The target is a VOC domain-containing protein.

Target sequence: MRRIALVTLVVDDYDAAIRFYTDALGFRLVEDTPRPDGSRWVVVEPGTGSGAALLLARAKDGAQRARVGDQTGGRVGFFLHTDDFARDHARMRAAGVTFLEEPRHEPYGSVAVFQDLYGNRWDLLQPAAPAPGPSGA

Starting binder sequence: GYLSLEEIAERAYAFGPEFQAEFAKSLLRKAELKVPGLSEEKEERFLKEVEKAKNVEEAIEAYKKHVLN

Co-folded model of the target and the binder:
Amino acid sequence: MRRIALVTLVVDDYDAAIRFYTDALGFRLVEDTPRPDGSRWVVVEPGTGSGAALLLARAKDGAQRARVGDQTGGRVGFFLHTDDFARDHARMRAAGVTFLEEPRHEPYGSVAVFQDLYGNRWDLLQPAAPAPGPSGA
Amino acid sequence: GYLSLEEIAERAYAFGPEFQAEFAKSLLRKAELKVPGLSEEKEERFLKEVEKAKNVEEAIEAYKKHVLN
């Protein structure tokens, strides 16, 4: 079995990023370990053991700073699934998250684009339940 | 070009109060990278001062002071 375990997110400040992901998005802080070179190994995830986790990596130079908030050139680069869109949308807005659109209710699910702390674009998506078998048509 | 200072402020104010400064600082750090011919000394002074900014206004003032003169 193979899976993508970590995806790197370049950030400007470890503690501000940790507060955003845990307090505003409800992620779990999995690890925060100092390293000899002064960096930290910081891992957050949306839920216990599901999907990839995020490695929060502080930008070390101008080239990396240029990527903060712009890892995909303005495309939605991250997709956060939820089992209750209305609950999580309301919680995230109350916690100060900026949504770039009003919620949309498409055949594939309920969705709205939000910005993380640095401006990377994410989908909050509650996927539509699989269609029932033909008895319901 | 890059966002104006007014646009940066407006986007930052869209966040909850506790996130506004960090968002603005991040955009301003990227904006300074786009300034041609900025000396290493001015860049260092800006980066040190903007890191200490506690709100959007202080972050913008650091940029005006050290990057725009």

All structures and binding effects described here, however plausible, are computed predictions rather than measurements.

## Step 1: E22→Y + K30→M + L33→N

These mutations lie in helix 2 of the starting binder, the first incumbent. E22 rests against target A16, L117 and Y118 and hydrogen-bonds to Y118; K30 touches target A66 and bonds to the V68 backbone; L33 covers target G62, R65 and A66. Relative to the incumbent, the combination greatly weakens the predicted association and is discarded. No reliable bound structure emerges, and the loss cannot be assigned to any one mutation.

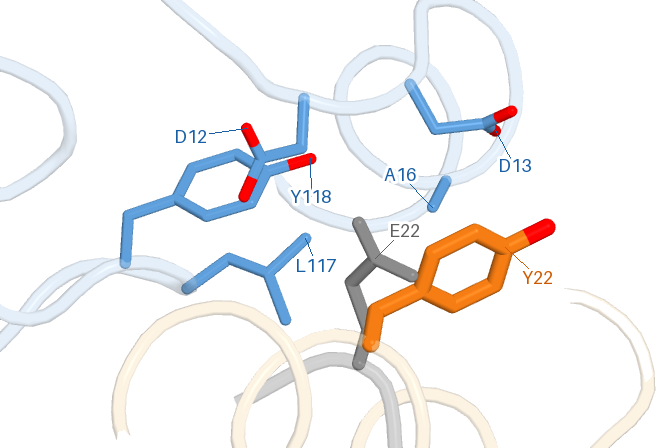
Binder E22→Y is overlaid on the earlier pose, with the old side chain gray, the new one orange and target D12, D13, A16, L117 and Y118 blue. Here and below, any dashes link polar atoms that lie close in one sampled model; the description keeps to bonds found in a majority of the models.

## Step 2: F19→Y + R29→H + E43→D

In binder helix 2, F19 contacts target F20, A24 and L117, while R29 forms a salt bridge with target D12 and touches R65. Binder E43, in helix 3, pairs with target R65. With these mutations, the binder is predicted to grip much worse, and the incumbent stays. The variant cannot be placed with confidence. Shortened salt-bridge partners or a hydroxyl in a nonpolar patch could each be responsible.

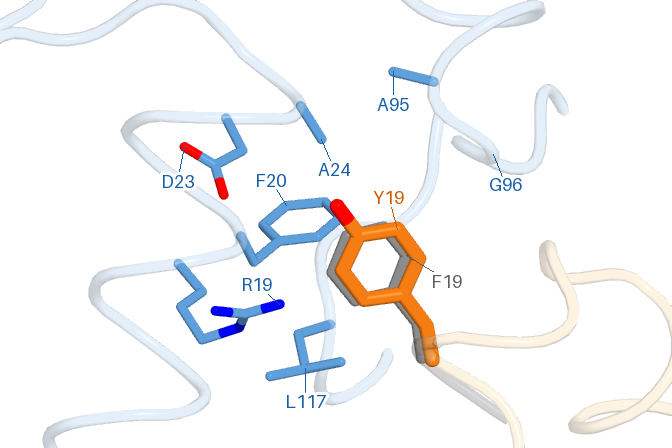
Binder F19→Y is superimposed on the earlier pose near target F20, A24 and L117.

## Step 3: F19→W

Binder F19, on the hydrophobic patch of target F20, A24 and L117, now changes alone. The binder bearing F19→W far outperforms the incumbent in predicted binding and replaces it. W19 retains those contacts, extends to target R19 and G96, and hydrogen-bonds to the backbone of target A95. The larger indole probably fills the site more completely, while its NH supplies a donor that phenylalanine lacks.

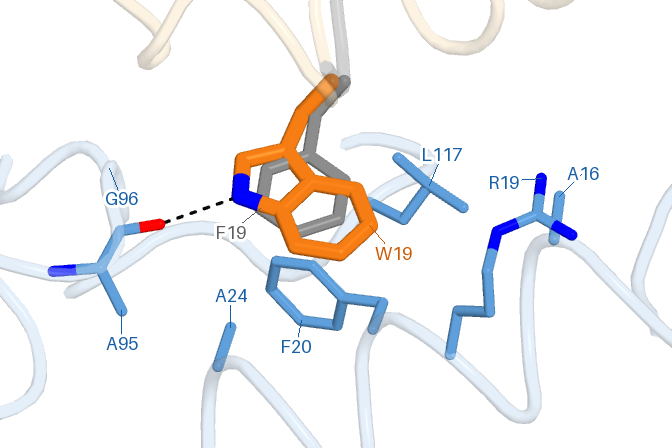
Binder F19→W is shown among target R19, F20, A24, A95, G96 and L117.

## Step 4: E22→Q

Binder E22 contacts target A16, L117 and Y118, but also lies near the like charge of target D12. Relative to the incumbent, the neutral amide weakens the modelled association and is not kept. Q22 still meets target A16 and L117 but neither touches nor bonds to Y118. Any relief of charge repulsion apparently fails to repay what the carboxylate contributes.

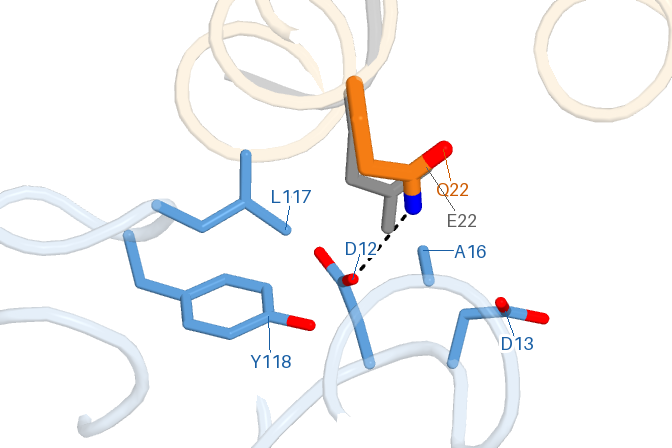
Binder E22→Q appears beside target D12, A16, L117 and Y118.

## Step 5: W19→I + F23→E + E32→A

Along binder helix 2, W19 occupies the patch around target F20, F23 leans on target Y118, and E32 forms a salt bridge with target R65. With these mutations, the expected grip is far worse, and the set is dropped. No dependable pose is obtained. Removing aromatic surface and a charge pair together could explain this, but their shares are unresolved.

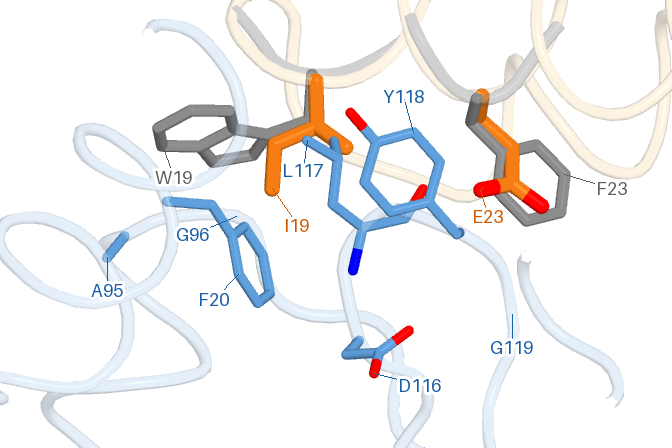
Binder W19→I + F23→E is laid onto the earlier pose near target F20, A95, L117 and Y118.

## Step 6: E22→D

This mutation keeps the charge but shortens binder E22, which spans target A16, L117 and Y118. The binder bearing it underperforms the incumbent in the prediction, so glutamate remains. D22 touches only target L117. Charge alone therefore seems insufficient, and together with step 4 this suggests that the site prefers a carboxylate with glutamate's reach.

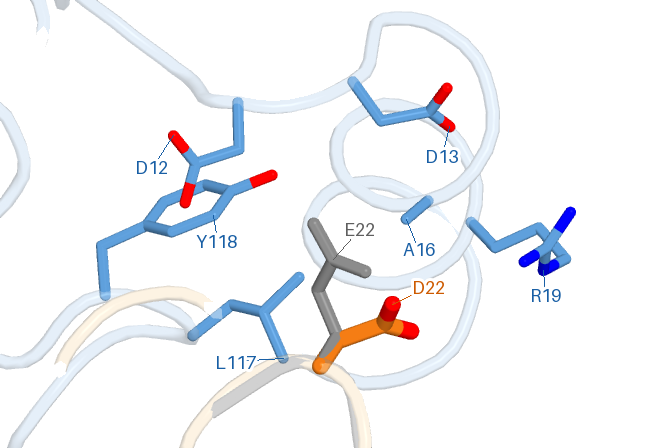
Binder E22→D is drawn with target D12, A16, L117 and Y118.

## Step 7: F15→M + W19→F + K30→I

Binder F15, in the loop before helix 2, lies against target T98 and D116 and makes a backbone hydrogen bond to T98. Binder W19 and K30 bond to the target backbone at A95 and V68, respectively. Relative to the incumbent, the combination sharply weakens the computed association and is rejected. Its binding mode is uncertain. Reversing the gain of step 3 probably contributes, although the starting binder had a defined pose with F19.

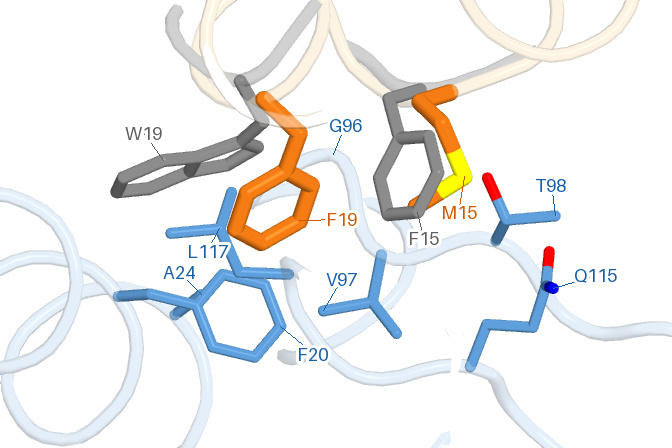
Binder F15→M + W19→F is overlaid on the earlier pose beside target F20, A24, T98 and L117.

## Step 8: W19→I

Binder W19 contacts target R19, F20, A24, G96 and L117 and bonds to the A95 backbone. With W19→I alone, the binder is predicted to grip far worse, and tryptophan is retained. No credible complex results. Isoleucine is hydrophobic, but its short, branched side chain presumably replaces neither the broad ring surface nor the hydrogen bond.

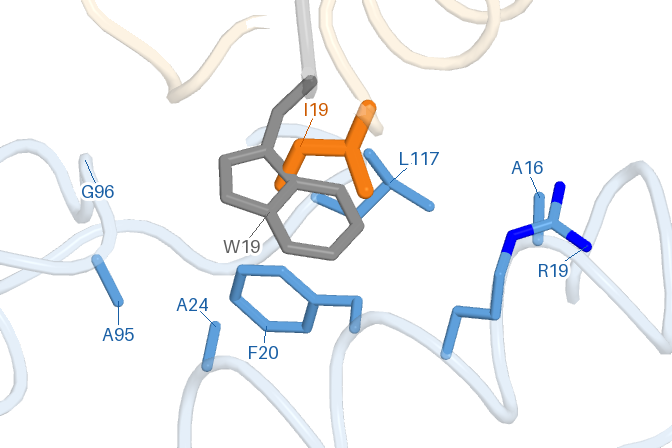
Binder W19→I is shown with target R19, F20, A24, A95 and L117.

## Step 9: F15→M

Binder loop residue F15, which contacts target T98 and D116, is now mutated by itself. The binder bearing F15→M outperforms the incumbent in modelled binding and takes its place. M15 gives up those contacts, including the backbone bond to T98, and settles against target L117. A flexible nonpolar chain may fit this leucine more readily than a rigid ring does. Step 7 thus included a mutation that is favorable on its own.

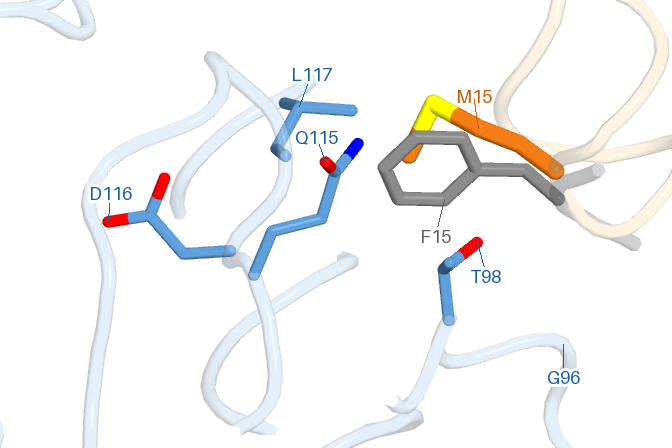
Binder F15→M appears next to target T98, D116 and L117.

## Step 10: G16→P + E18→M + F23→S

Binder loop residue G16 forms a backbone-to-backbone hydrogen bond with target G96. In helix 2, E18 grazes target A95 and F23 rests on target Y118. Relative to the incumbent, these mutations greatly weaken the predicted association and are discarded.

P16 touches target G96 without the bond, M18 makes no lasting contact, and S23 only brushes target L117. Binder W19 also loses its hold on target A24, A95 and G96. Proline lacks a backbone NH and restricts the loop, so it may displace the nearby tryptophan, though the smaller residue at position 23 could also matter.

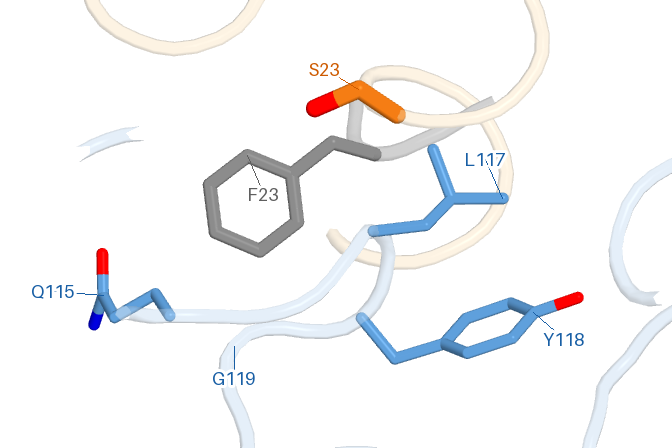
Binder F23→S is drawn beside target Q115, L117, Y118 and G119.

## Step 11: W19→L

Leucine replaces binder W19, which bridges the target's F20 patch and A95 backbone. With this mutation, the computed grip is much worse, and the incumbent stands. As with isoleucine, the bound arrangement is unresolved. The agreement between the isomers suggests that the problem is loss of the indole, wherever the substitute branches.

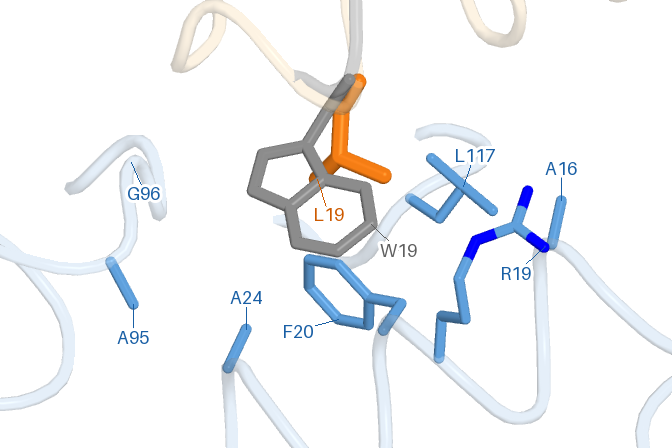
Binder W19→L is superimposed on the earlier pose among target F20, A24, A95 and L117.

## Step 12: K30→F

Binder K30 lies along target A66 and hydrogen-bonds to the backbone of V68. The binder bearing K30→F is predicted to fall far short of the incumbent and is set aside. It adopts no trustworthy pose. Lysine offers a slender chain ending in a donor, whereas a phenyl ring cannot make that bond and may crowd the target loop.

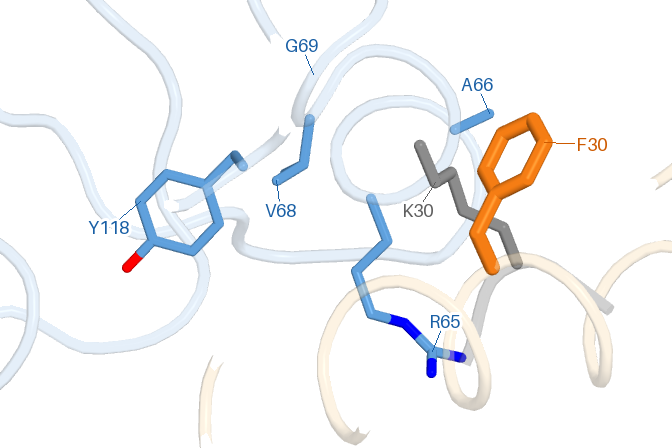
Binder K30→F is shown near target R65, A66, V68 and G69.

## Step 13: E22→Q

This mutation recurs, now alongside M15, at the binder glutamate that contacts target A16, L117 and Y118. Relative to the incumbent, it greatly weakens the expected association and is again rejected. Q22 keeps target A16 and L117 but loses Y118. Binder M15 also leaves target L117, binder R29 leaves target R65, and binder E51 approaches the like charge of target D13. These wider shifts may explain why the penalty exceeds that in step 4.

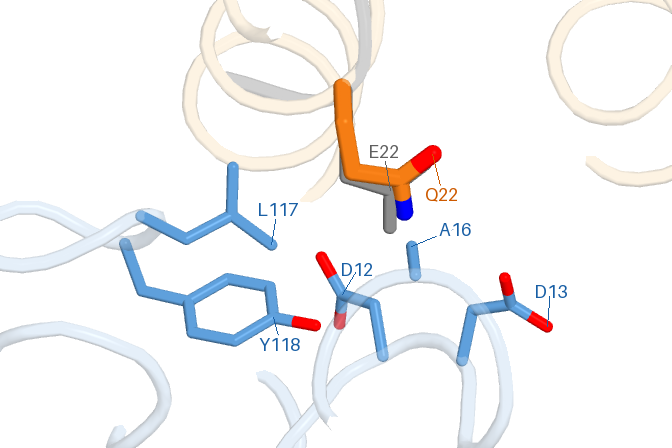
Binder E22→Q is displayed with target D12, D13, A16, L117 and Y118.

## Step 14: W19→F + F23→R + L33→A

Binder W19 fills the site between target F20 and A95, F23 touches target Y118, and L33 covers target G62, R65 and A66. With these mutations, the binder is predicted to grip worse, and the set is not carried forward.

F19 reaches only target F20, A24 and L117, and A33 has no persistent partner. R23 contacts target Y118 and bonds to its backbone. Target R65 loses its contact with binder R29 and its salt bridges with E32 and E43, while binder E51 nears target D13. Losses at both ends of helix 2 plausibly outweigh anything the arginine adds.

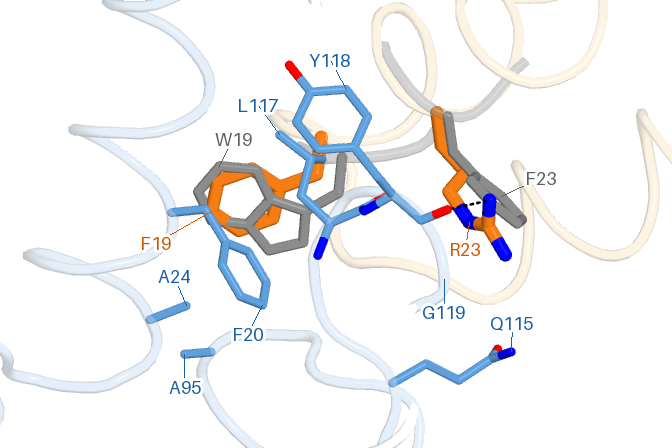
Binder W19→F + F23→R appears with target F20, A24, L117 and Y118.

## Step 15: W19→Y + E22→Q + S26→N

Each of these helix 2 residues makes a hydrogen bond: W19 to the target A95 backbone, E22 to target Y118, and S26 to target D12. S26 also touches target Y118. The binder bearing the mutations underperforms the incumbent by a wide predicted margin and is dropped. Its contacts cannot be assigned reliably. Because E22→Q is already costly alone, the result says little about tyrosine or asparagine individually.

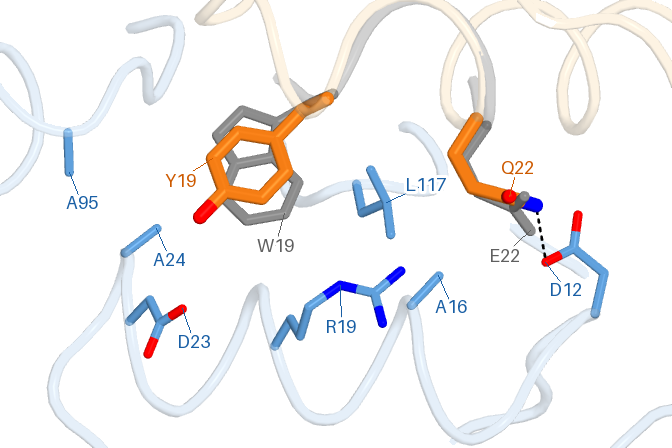
Binder W19→Y + E22→Q is drawn among target D12, A16, A24, A95 and L117.

## Step 16: E10→K + F23→R + A62→V

Binder F23 rests on target Y118, whereas binder E10 in helix 1 and A62 in helix 4 make no sustained target contact. Relative to the incumbent, the combination strengthens the predicted association, and all three mutations are carried forward.

R23 still lies against target Y118, and K10 and V62 remain off the interface. Binder E22 is no longer close to target D12 and also loses its packing and hydrogen bond with Y118, so that bond appears dispensable here. Arginine may suit the tyrosine by combining a flat surface with positive charge. However, the contacts do not clearly explain the gain, and no single mutation can be credited.

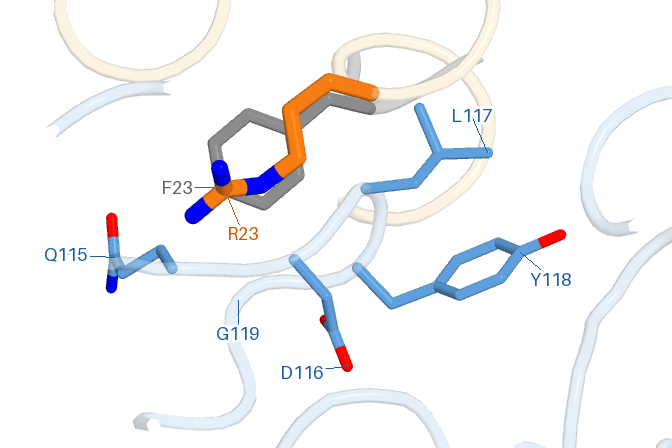
Binder F23→R is shown beside target D116, L117, Y118 and G119.

## Step 17: L33→F

Binder L33, late in helix 2, nestles against target G62, R65 and A66. With L33→F, the modelled grip is worse, so leucine stays. F33 keeps target G62 and A66 but exchanges R65 for A63. The larger, flatter side chain seems to match this helical surface less well, giving up contact with an arginine that several other binder residues also engage.

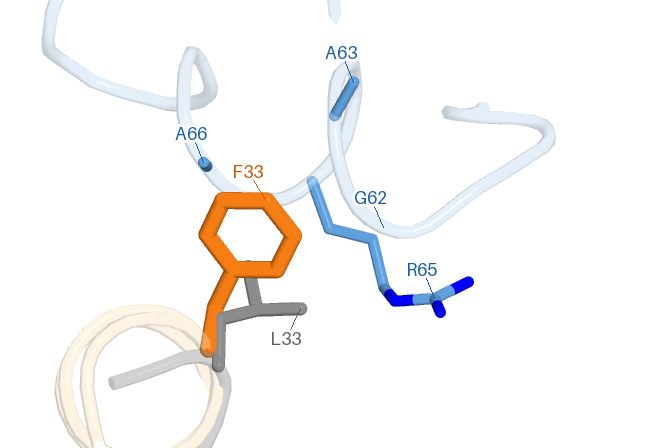
Binder L33→F appears against target G62, A63, R65 and A66.

## Step 18: R29→H + K30→Y + L33→T

Binder R29 pairs with target D12 and touches R65, K30 engages target A66 and V68, and L33 covers target G62, R65 and A66. The binder bearing these mutations falls well below the incumbent in predicted binding and is discarded.

H29 hydrogen-bonds to target D12 in place of the salt bridge, while Y30 and T33 hold no stable contact. The bond from binder S26 to target D12 and the contact of binder L47 with target R65 also disappear. The large loss probably reflects a collective loosening of this end of the interface.

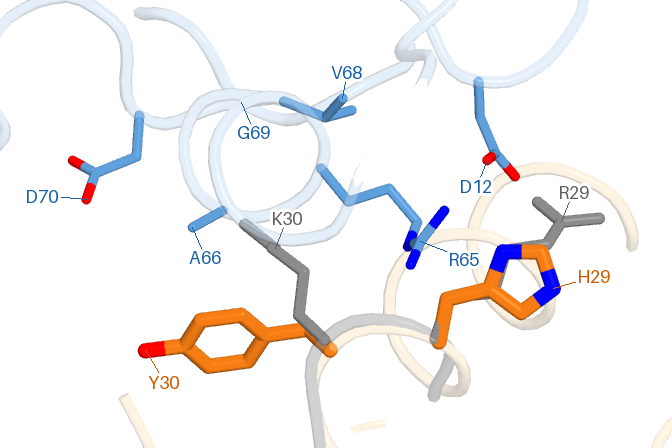
Binder R29→H + K30→Y is drawn with target D12, R65, A66 and V68.

## Step 19: M15→A + R23→M + E43→H

Binder M15 touches target L117, R23 lies against target Y118, and E43 forms a salt bridge with target R65. Relative to the incumbent, these mutations greatly weaken the computed association and are not kept.

A15 only skims target G96 and T98, M23 shifts to target L117, and H43 makes a hydrogen bond to target R65 instead of a charge pair. Binder L47 loses target R65, and binder E22 again approaches target D12. Reduced packing and poorer charge matching probably both contribute, although the mutations are not separated.

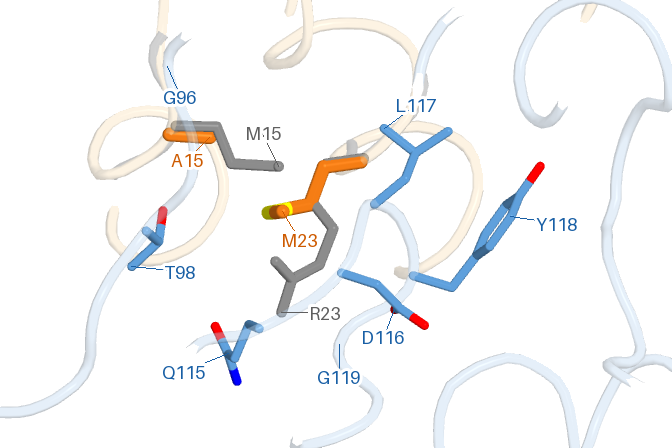
Binder M15→A + R23→M is shown near target G96, T98, L117 and Y118.

## The resulting design

The best design overall is the incumbent from step 16, which carries E10→K + F15→M + F19→W + F23→R + A62→V. It is predicted to bind far better than the starting binder, and its interface is modelled with confidence.

Final binder sequence: GYLSLEEIAKRAYAMGPEWQAERAKSLLRKAELKVPGLSEEKEERFLKEVEKAKNVEEAIEVYKKHVLN

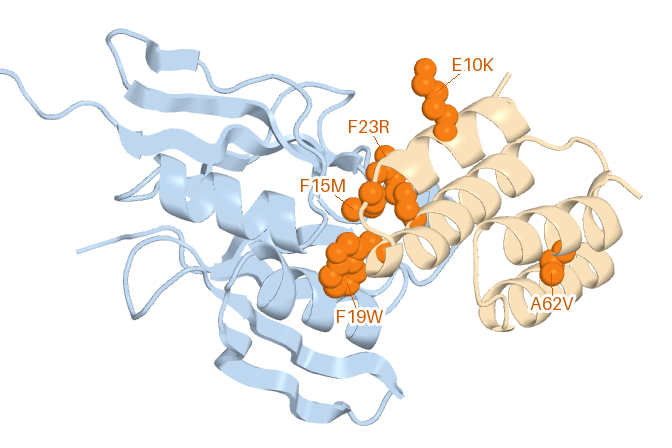
The whole final complex is shown with the target pale blue, the binder pale orange and the side chains that differ from the start as orange spheres.

The predictions favor a binder whose helix 2 is anchored by tryptophan at position 19, covering the patch around target F20, A24 and L117 and bonding to the A95 backbone. Just before that helix, methionine is preferred to phenylalanine at position 15, while binder A14 and G16 make backbone hydrogen bonds to target T98 and G96. Position 22 favors glutamate over glutamine or aspartate. Position 23 appears to need a large side chain that reaches target Y118, as arginine and phenylalanine do.

Further along, the favored design holds target D12 with S26 and R29, reaches the target V68 backbone with K30, and surrounds target R65 with the acidic E32 and E43 and the nonpolar L33 and L47. Of these, only K30 and L33 are supported by single mutations. The predictions argue against aliphatic replacements for binder W19 and against phenylalanine at positions 30 and 33. More tentatively, since the evidence comes from combined mutations, they also disfavor proline at position 16, small residues at 33, and loss of the salt bridges to target D12 and R65.